The target is a HAD family phosphatase from a Bryobacterales bacterium.

Target sequence: MTNSSPQALLFDFDGVLADTEPLHWRCWRDVLAPEGIDLDWEYYQRECIGLSEREFLLALGRRVEPARSLEELWPLYPLKKKQFADGATSGRVVSGETLECLKSIVKLPLAVVTSSVRQEIEPILLKDQVHDLMRTCVYGDEVPRLKPAPDPYRIAMERLGVTEAVVFEDSEAGMTSARAAGCRVVQVGHPSELPELVRGVLAGMG

Starting binder sequence: MSSSSRRRRGKSDLMILVEDTLDDIGSELLYAAKALLTELGRYGDPEEAARIRKSIFDAWEEVYDRIRRLAEAA

A model of the two together, with the target as the first chain:
């Protein structure tokens, strides 16, 4: 009974509540198109996800003909940042299915625990109506140590006043963080899996 | 940090923080340098202003590499 009776559900953002890679790709695609560079989604998905912005532009510059230097491409990054911020607040980032799942959880407090800074994530949570469903949101810029340290999840549990929680995470660092904080962990492979995983946790409550 | 605190396969959370922070620093540095040196170039020597902008970019790139190596050693 105790293992299936959490006092709260805690959610990472990227890879759990939302997949932001399509938005990142669209922003780069739109910024790169006037430069004569066609950024294909299949290439981006296969080769570019996981790179820093610097690494991405280095790899892209070597791929295009004629080759382009990082110095030449780097001025596009501020434009991409603006397009991402605009797109993150003008279109849906958290899917309707995920939102409906979160709304259906009425018996437990919910929290978001993200390594991202408040300035970048909070506008998305507000616009997509997720923020109002959360008792608290813990952002990376307000914790002393990031994942895999337990600090982010411990802070969330302290704010909620709970000692037993289930964490939905997709990364090794995040899962390590949650376990170190004493939480049960459910691994998420993609945000589309989240509603079924949540239902499984809730169905196990006795 | 940058507009995306995305997971990067094969990278520690420390390395992701470092790279995102340095990307943001580079973005702010480019913005400030462009604004200042474009204006100064109009009053004087636009070729020298462009060379200074390049020097600033090159310095950021060198520091980027050095800081990444420091984080890799940790």
């Amino acid at each position: 009974m105790t293992n299936s009776s959490p006092q709260a559900l805690l959610f990472d953002f990227d890879g759990v509540l939302a997949d932001t890679e399509p938005l990142h790709w669209r922003c780069w695609r739109d910024v790169l198109a006037p430069e004569g560079i066609d950024l294909d989604w299949e290439y981006y998905q296969r080769e570019c996800i996981g790179l820093s912005e610097r690494e991405f532009l280095l790899a892209l510059g070597r791929r295009v003909e004629p080759a382009r230097s990082l110095e030449e491409l780097w001025p596009l990054y501020p434009l991409k940042k603006k397009q991402f911020a605009d797109g993150a607040t003008s279109g849906r980032v958290v899917s309707g299915e995920t939102l409906e799942c979160l709304k259906s959880i009425v018996k437990l407090p919910l929290a978001v625990v993200t390594s991202s800074v408040r300035q970048e994530i909070e506008p998305i949570l507000l616009k997509d109506q997720v923020h109002d469903l959360m008792r608290t949101c813990v952002y990376g810029d307000e914790v002393p140590r990031l994942k895999p340290a337990p600090d982010p999840y411990r802070i969330a549990m302290e704010r909620l006043g709970v000692t037993e929680a289930v964490v939905f995470e997709d990364s090794e660092a995040g899962m390590t963080s949650a376990r170190a904080a004493g939480c049960r962990v459910v691994q998420v492979g993609h945000p589309s899996e989240l509603p079924e995983l949540v239902r499984g946790v809730l169905a196990g409550m006795g | 940090m940058s507009s995306s605190s995305r997971r990067r396969r094969g990278k520690s959370d420390l390395m992701i923080l470092v790279e995102d922070t340095l990307d943001d620093i580079g973005s702010e540095l480019l913005y400030a340098a462009k604004a200042l040196l474009t204006e100064l170039g109009r009053y004087g020597d636009p070729e020298e202003a462009a060379r200074i902008r390049k020097s600033i970019f090159d310095a950021w790139e060198e520091v980027y590499d050095r800081i990444r190596r420091l984080a890799e050693a940790a």

All structures and binding outcomes here are computed predictions, with no affinity measurements behind them.

## Round 1

Binder K11 forms a salt bridge with target E55, and binder L17 rests against target L146. What follows from K to R at position 11 and L to R at position 17?

Prediction: The pair is expected to enhance affinity and becomes the current lead. Both contacts persist, and R17 adds a hydrogen bond to the target's S115 backbone. That bond may explain the gain, though neither mutation is tested alone.

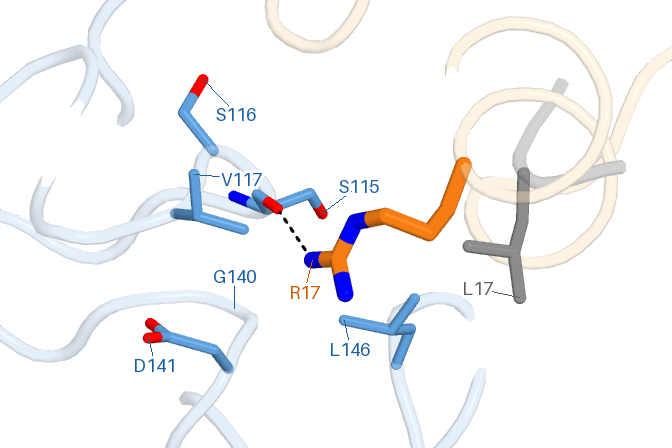
L to R at position 17 near target S115 and L146, with the old side chain gray, the new one orange and target residues blue. Here and below, any dashes link polar atoms that lie close in one sampled model; the discussion ignores those that don't recur across predictions.

## Round 2

Binder R53, in the second helix, grazes target E71. How does R to Y at position 53 fare?

Prediction: It ranks about level, so R53 stays. Tyrosine only brushes target E71 and P75, apparently exchanging one marginal contact for another.

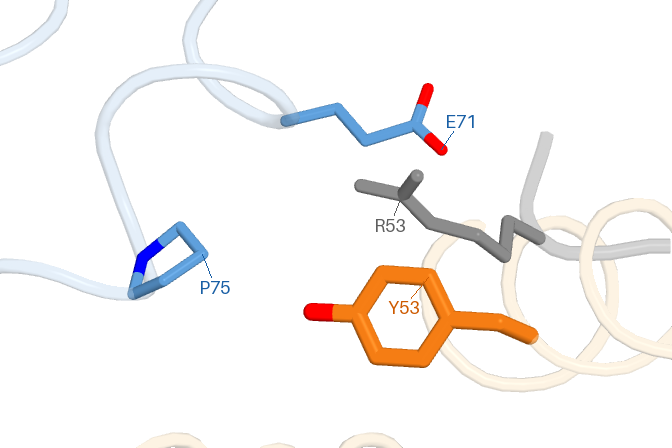
R to Y at position 53, with target E71 and P75.

## Round 3

Binder D23 hydrogen-bonds to the backbone of target E53 and R54 and touches W74. Binder E28 meets target P78 and pairs with K81. What about D to S at position 23 with E to V at position 28?

Prediction: The pair is predicted to weaken binding and is dropped. S23 lies against target Y77, while V28 makes no lasting contact. Losing the backbone bonds, the salt bridge or both probably accounts for this.

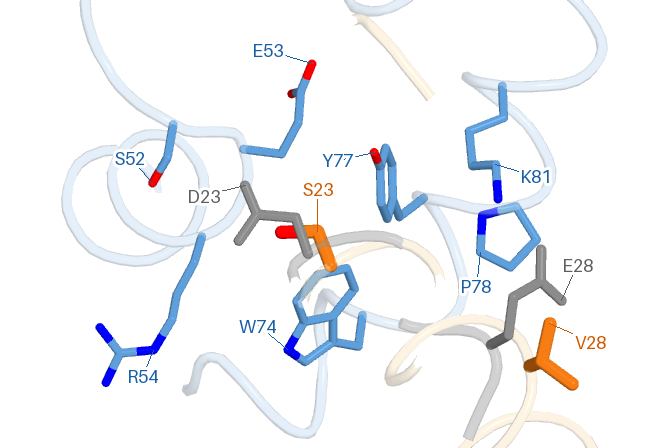
D to S at position 23 and E to V at position 28, with target E53, R54, Y77 and K81.

## Round 4

Binder S5 touches target D14, while binder L14 skims target L146 and K147. Do S to Q at position 5 and L to F at position 14 matter?

Prediction: Expected affinity hardly moves, and neither is kept. Q5 has no stable partner and F14 only skims target L146, suggesting little was at stake.

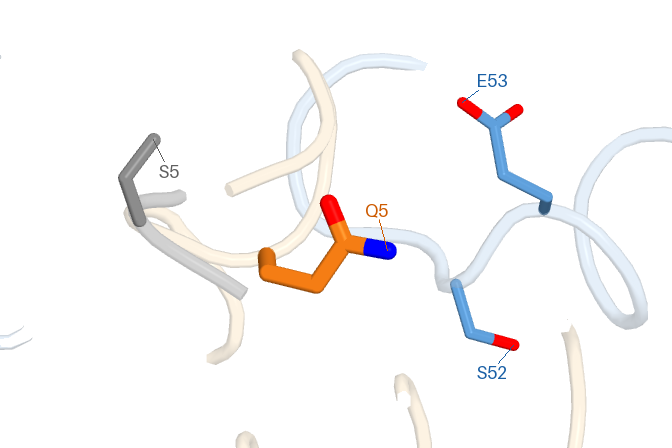
S to Q at position 5 near target S52 and E53, with the old binder overlaid on the new pose.

## Round 5

Binder M15 and G26, both in the first helix, lack steady target contacts. What comes of M to E at position 15 and G to A at position 26?

Prediction: They are predicted to boost binding greatly, and this design becomes the current lead. A26 packs against target W74, while E15 makes no steady contact. Alanine plausibly adds nonpolar contact and steadies the helix better than glycine, but E15 may also contribute.

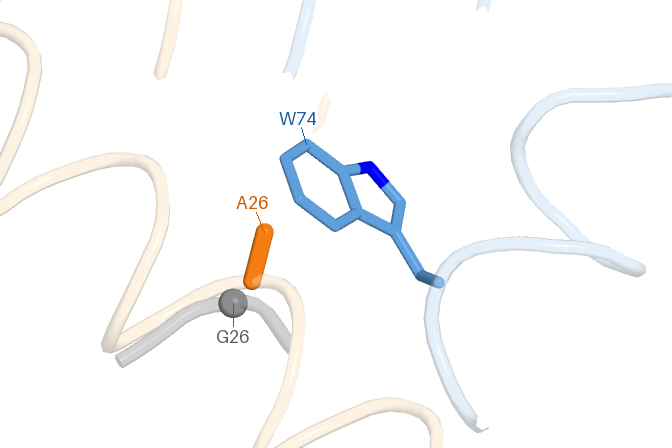
G to A at position 26, beside target W74.

## Round 6

Binder S3, in the N-terminal loop, just reaches target E120. Where does S to I at position 3 rank?

Prediction: It ranks alongside the current lead and is set aside. I3 nestles among target F13, F84, E120, I121 and I124, but binder R6 loses its bonds to target E21 and H24. Gains and losses may cancel.

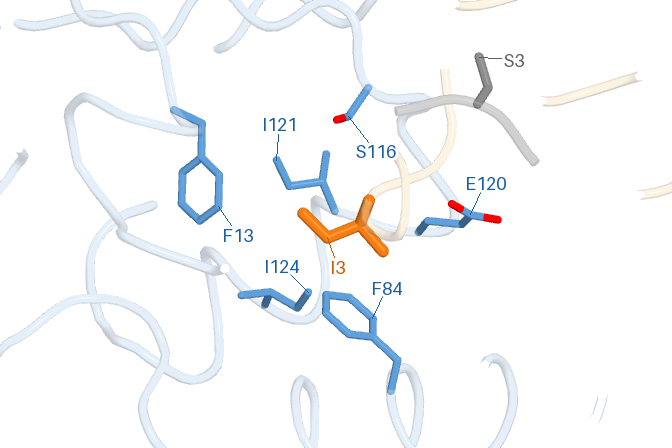
S to I at position 3 near target F13, F84 and I121, with the old binder overlaid on the new pose.

## Round 7

Binder S5 has a backbone hydrogen bond with target S116, and binder E61 a salt bridge with target R54. What happens with S to P at position 5 and E to H at position 61?

Prediction: The pair is expected to hurt badly and is discarded. P5 merely packs against target S116. H61 touches target L70 and hydrogen-bonds to R54, but is mostly uncharged. Either the lost backbone bond or the lost charge pair could be responsible.

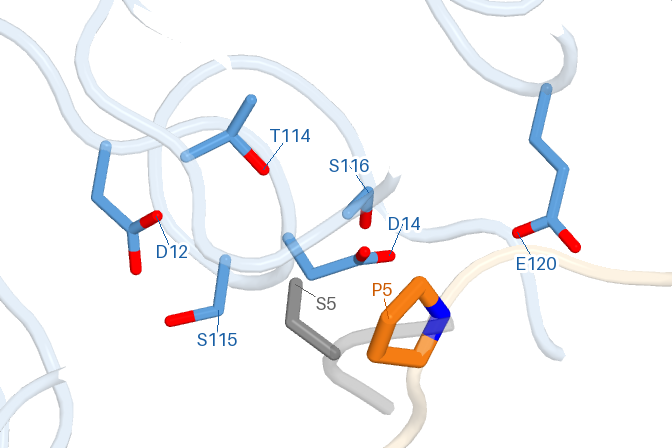
S to P at position 5, near target D14, S115 and S116.

## Round 8

Binder Y64 lies against target R54. What does Y to V at position 64 do?

Prediction: It is predicted to diminish binding sharply, leaving no reliable bound structure, so Y64 stays. An aromatic ring can stack against arginine, whereas valine is probably too short and also suits helices poorly.

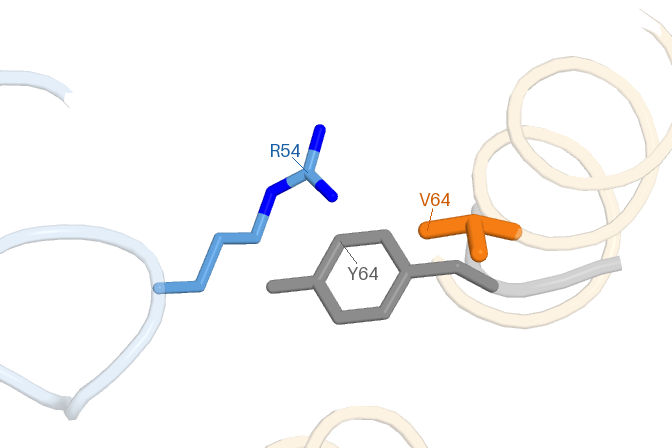
Y to V at position 64, with target R54.

## Round 9

Binder S4 lightly touches target D14, S116 and E120. What is the effect of S to P at position 4?

Prediction: Binding is expected to stay much the same, and S4 remains. Proline settles against target F84, E120, I121 and I124. The contacts do not explain why this brings no gain.

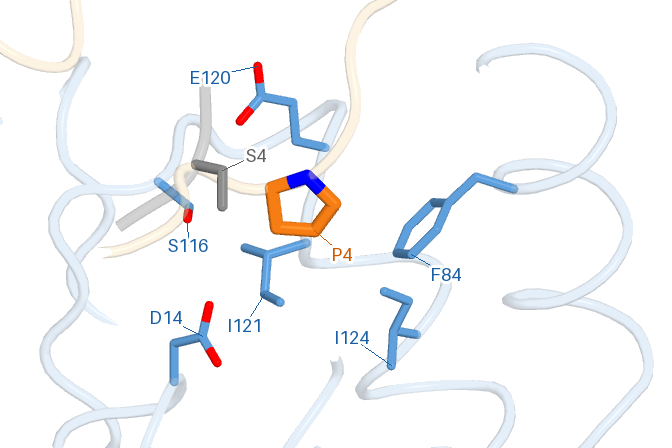
S to P at position 4, near target F84, E120, I121 and I124.

## Round 10

Binder R6 forms salt bridges with target E21 and E53 and hydrogen bonds with H24 and Y44, close to positive K80. How does R to G at position 6 compare?

Prediction: The ranking is essentially unchanged, and R6 is retained. Glycine holds no steady contact. Arginine's bonds may only just repay the cost of shedding water and approaching target K80.

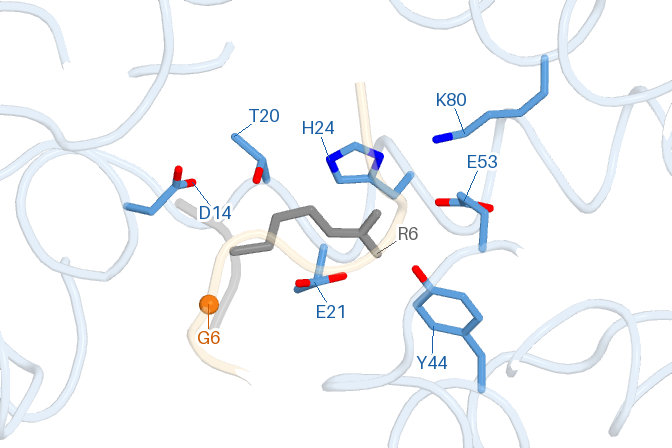
R to G at position 6, among target E21, H24, Y44, E53 and K80.

## Round 11

Binder S5 bonds through the backbone with target S116, and binder E19 grazes target S52. What results from S to P at position 5 with E to F at position 19?

Prediction: The variant ranks far lower and is dropped, with no dependable pose. As in round 7, proline may constrain the loop unfavorably, though the bulky F19 could also be the cause.

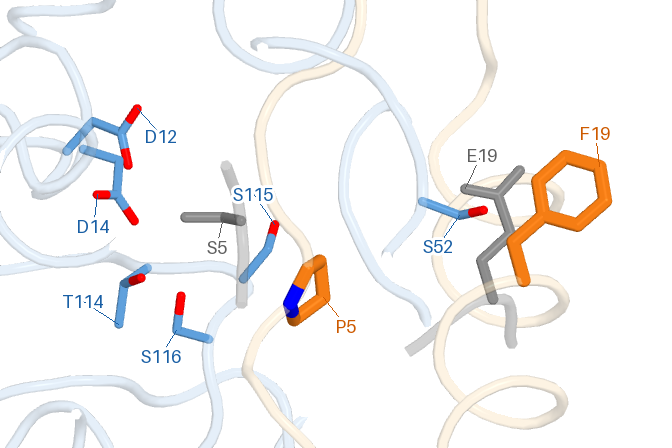
S to P at position 5 and E to F at position 19, with target S52 and S116.

## Round 12

Binder S27 sits against target W74, Y77 and P78, and binder S5 bonds with target S116. What about S to R at position 5 and S to W at position 27?

Prediction: They are expected to reduce affinity severely and are not kept. The binder's placement becomes uncertain. Tryptophan may be too large for serine's space, but R5's share is unknown.

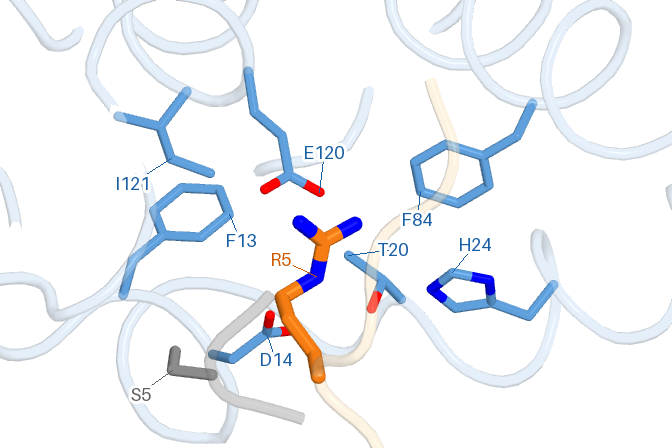
S to R at position 5 near target F13, D14 and E120, with the variant overlaid on the earlier pose.

## Round 13

Binder L30 contacts target W74 and P75. How does L to M at position 30 fare?

Prediction: It is predicted to strengthen binding and becomes the current lead. M30 keeps the same partners, while binder F57 gains contact with target W74 and binder R53 packs against target E71. Flexible methionine may let both helices settle more closely.

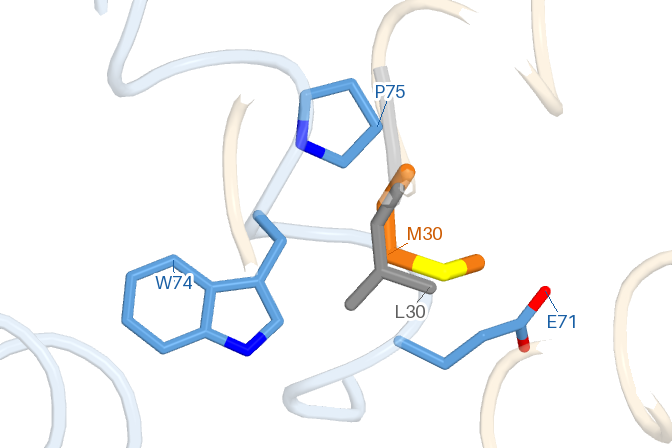
L to M at position 30, with target E71, W74 and P75.

## Round 14

Binder D23 bonds to the backbone of target E53 and R54, and binder K34 touches target P75. What follows from D to L at position 23 and K to R at position 34?

Prediction: The pair ranks much lower, yields no trustworthy pose and is discarded. Leucine's side chain cannot accept hydrogen bonds. Together with round 3, this suggests D23 is an anchor, although neither round isolates it.

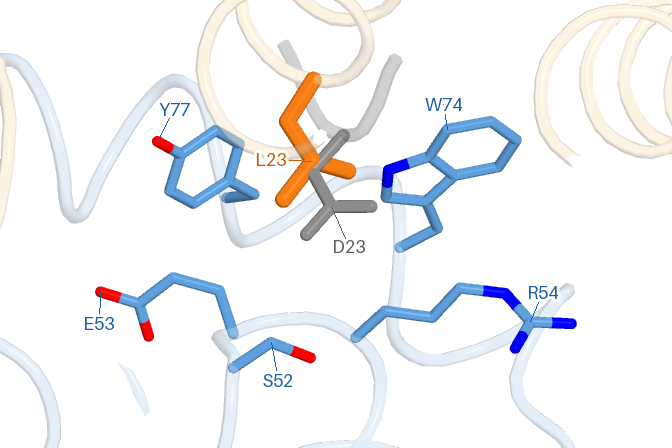
D to L at position 23, near target E53, R54 and W74.

## Round 15

Binder R11 and E61 form salt bridges with target E55 and R54, respectively. What do R to Y at position 11 and E to F at position 61 do?

Prediction: They are predicted to weaken binding greatly and are dropped. Y11 hydrogen-bonds to target E55, F61 packs against target R54, L70 and W74, and the binder shifts. These contacts apparently cannot replace the charge pairs.

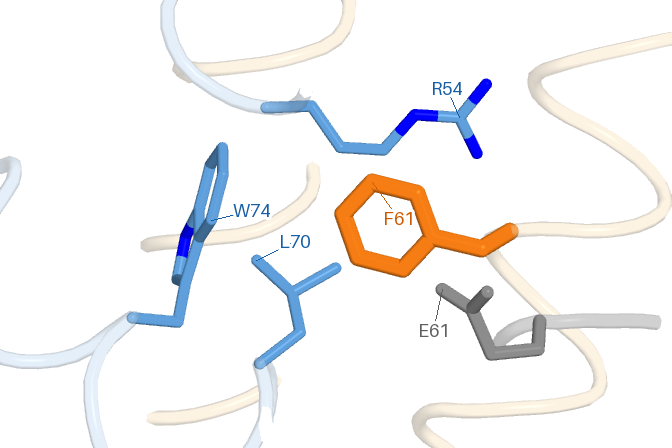
E to F at position 61, with target R54, L70 and W74.

## Round 16

Binder S3 brushes target Y77 and E120, while binder Y31 covers target P75, P78 and L79. What comes of S to Q at position 3 and Y to L at position 31?

Prediction: The variant ranks about even and is not adopted. Q3 stays marginal, and L31 retains both target prolines, perhaps the packing that matters most here.

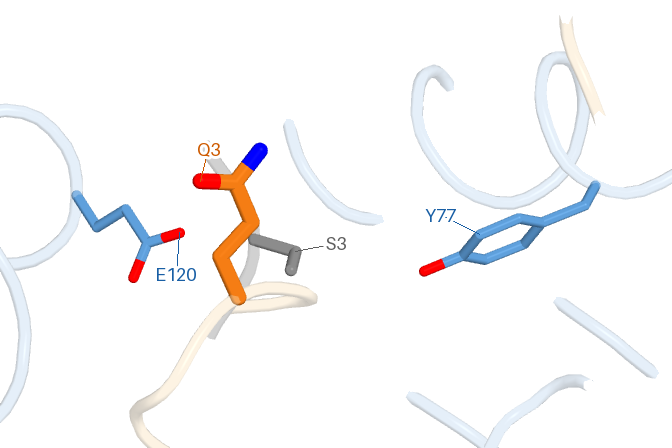
S to Q at position 3, with target Y77 and E120.

## Round 17

Binder R11 still pairs with target E55, and binder E61 with target R54. What about R to Y at position 11 with E to R at position 61?

Prediction: The pair is expected to hurt considerably and is discarded. The binder shifts, Y11 hydrogen-bonds to target E55, and R61 finds no steady partner, possibly repelled by target R54. Since round 15 also includes Y11, the blame cannot be assigned to position 61 alone.

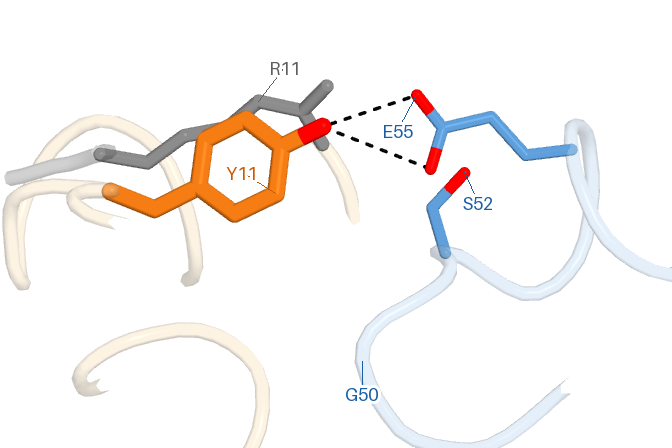
R to Y at position 11, near target G50, S52 and E55.

## Round 18

Binder S27 rests against target W74, Y77 and P78. Where does S to Q at position 27 rank?

Prediction: It ranks far lower, so S27 stays. Glutamine touches the same residues, but binder E28 loses target P78 and its salt bridge with K81. As with tryptophan, a larger side chain probably crowds this site.

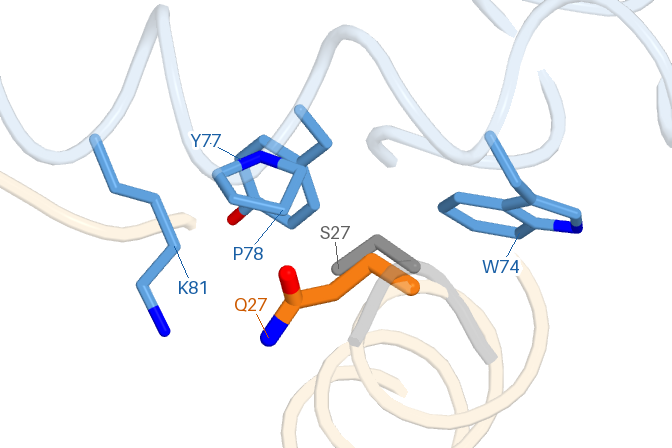
S to Q at position 27, with target W74, Y77, P78 and K81.

## What the predictions favor

The best design comes from round 13 and ranks far above the start, with a confidently predicted interface. It carries R11, E15, R17, A26 and M30.

Final sequence: MSSSSRRRRGRSDLEIRVEDTLDDIASELMYAAKALLTELGRYGDPEEAARIRKSIFDAWEEVYDRIRRLAEAA

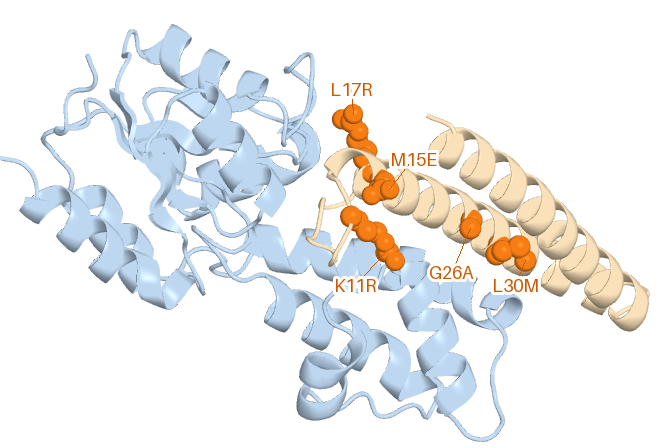
The final complex, with the target pale blue, the binder pale orange and side chains that differ from the start as orange spheres.

The predictions favor close packing around target W74, P75, Y77 and P78. That means small side chains at binder positions 26 and 27 (alanine and serine), flexible nonpolar methionine at 30, and a hydrophobic residue at 31. Binder F57 completes this patch, though it is never varied.

Around target E53, R54 and E55, they favor binder D23 for backbone hydrogen bonds, aromatic Y64, negative E61 and positive R11. Binder E28 pairs with target K81, and binder R17 rests on target L146. Apart from Y64, the support for these comes from paired mutations.

Extra hydrophobic contact at binder positions 3 and 4 brings no predicted gain, and R6 appears dispensable. The changes to avoid are enlarging position 27, replacing Y64 with valine and, less certainly, putting proline at 5, removing D23 or breaking the salt bridges.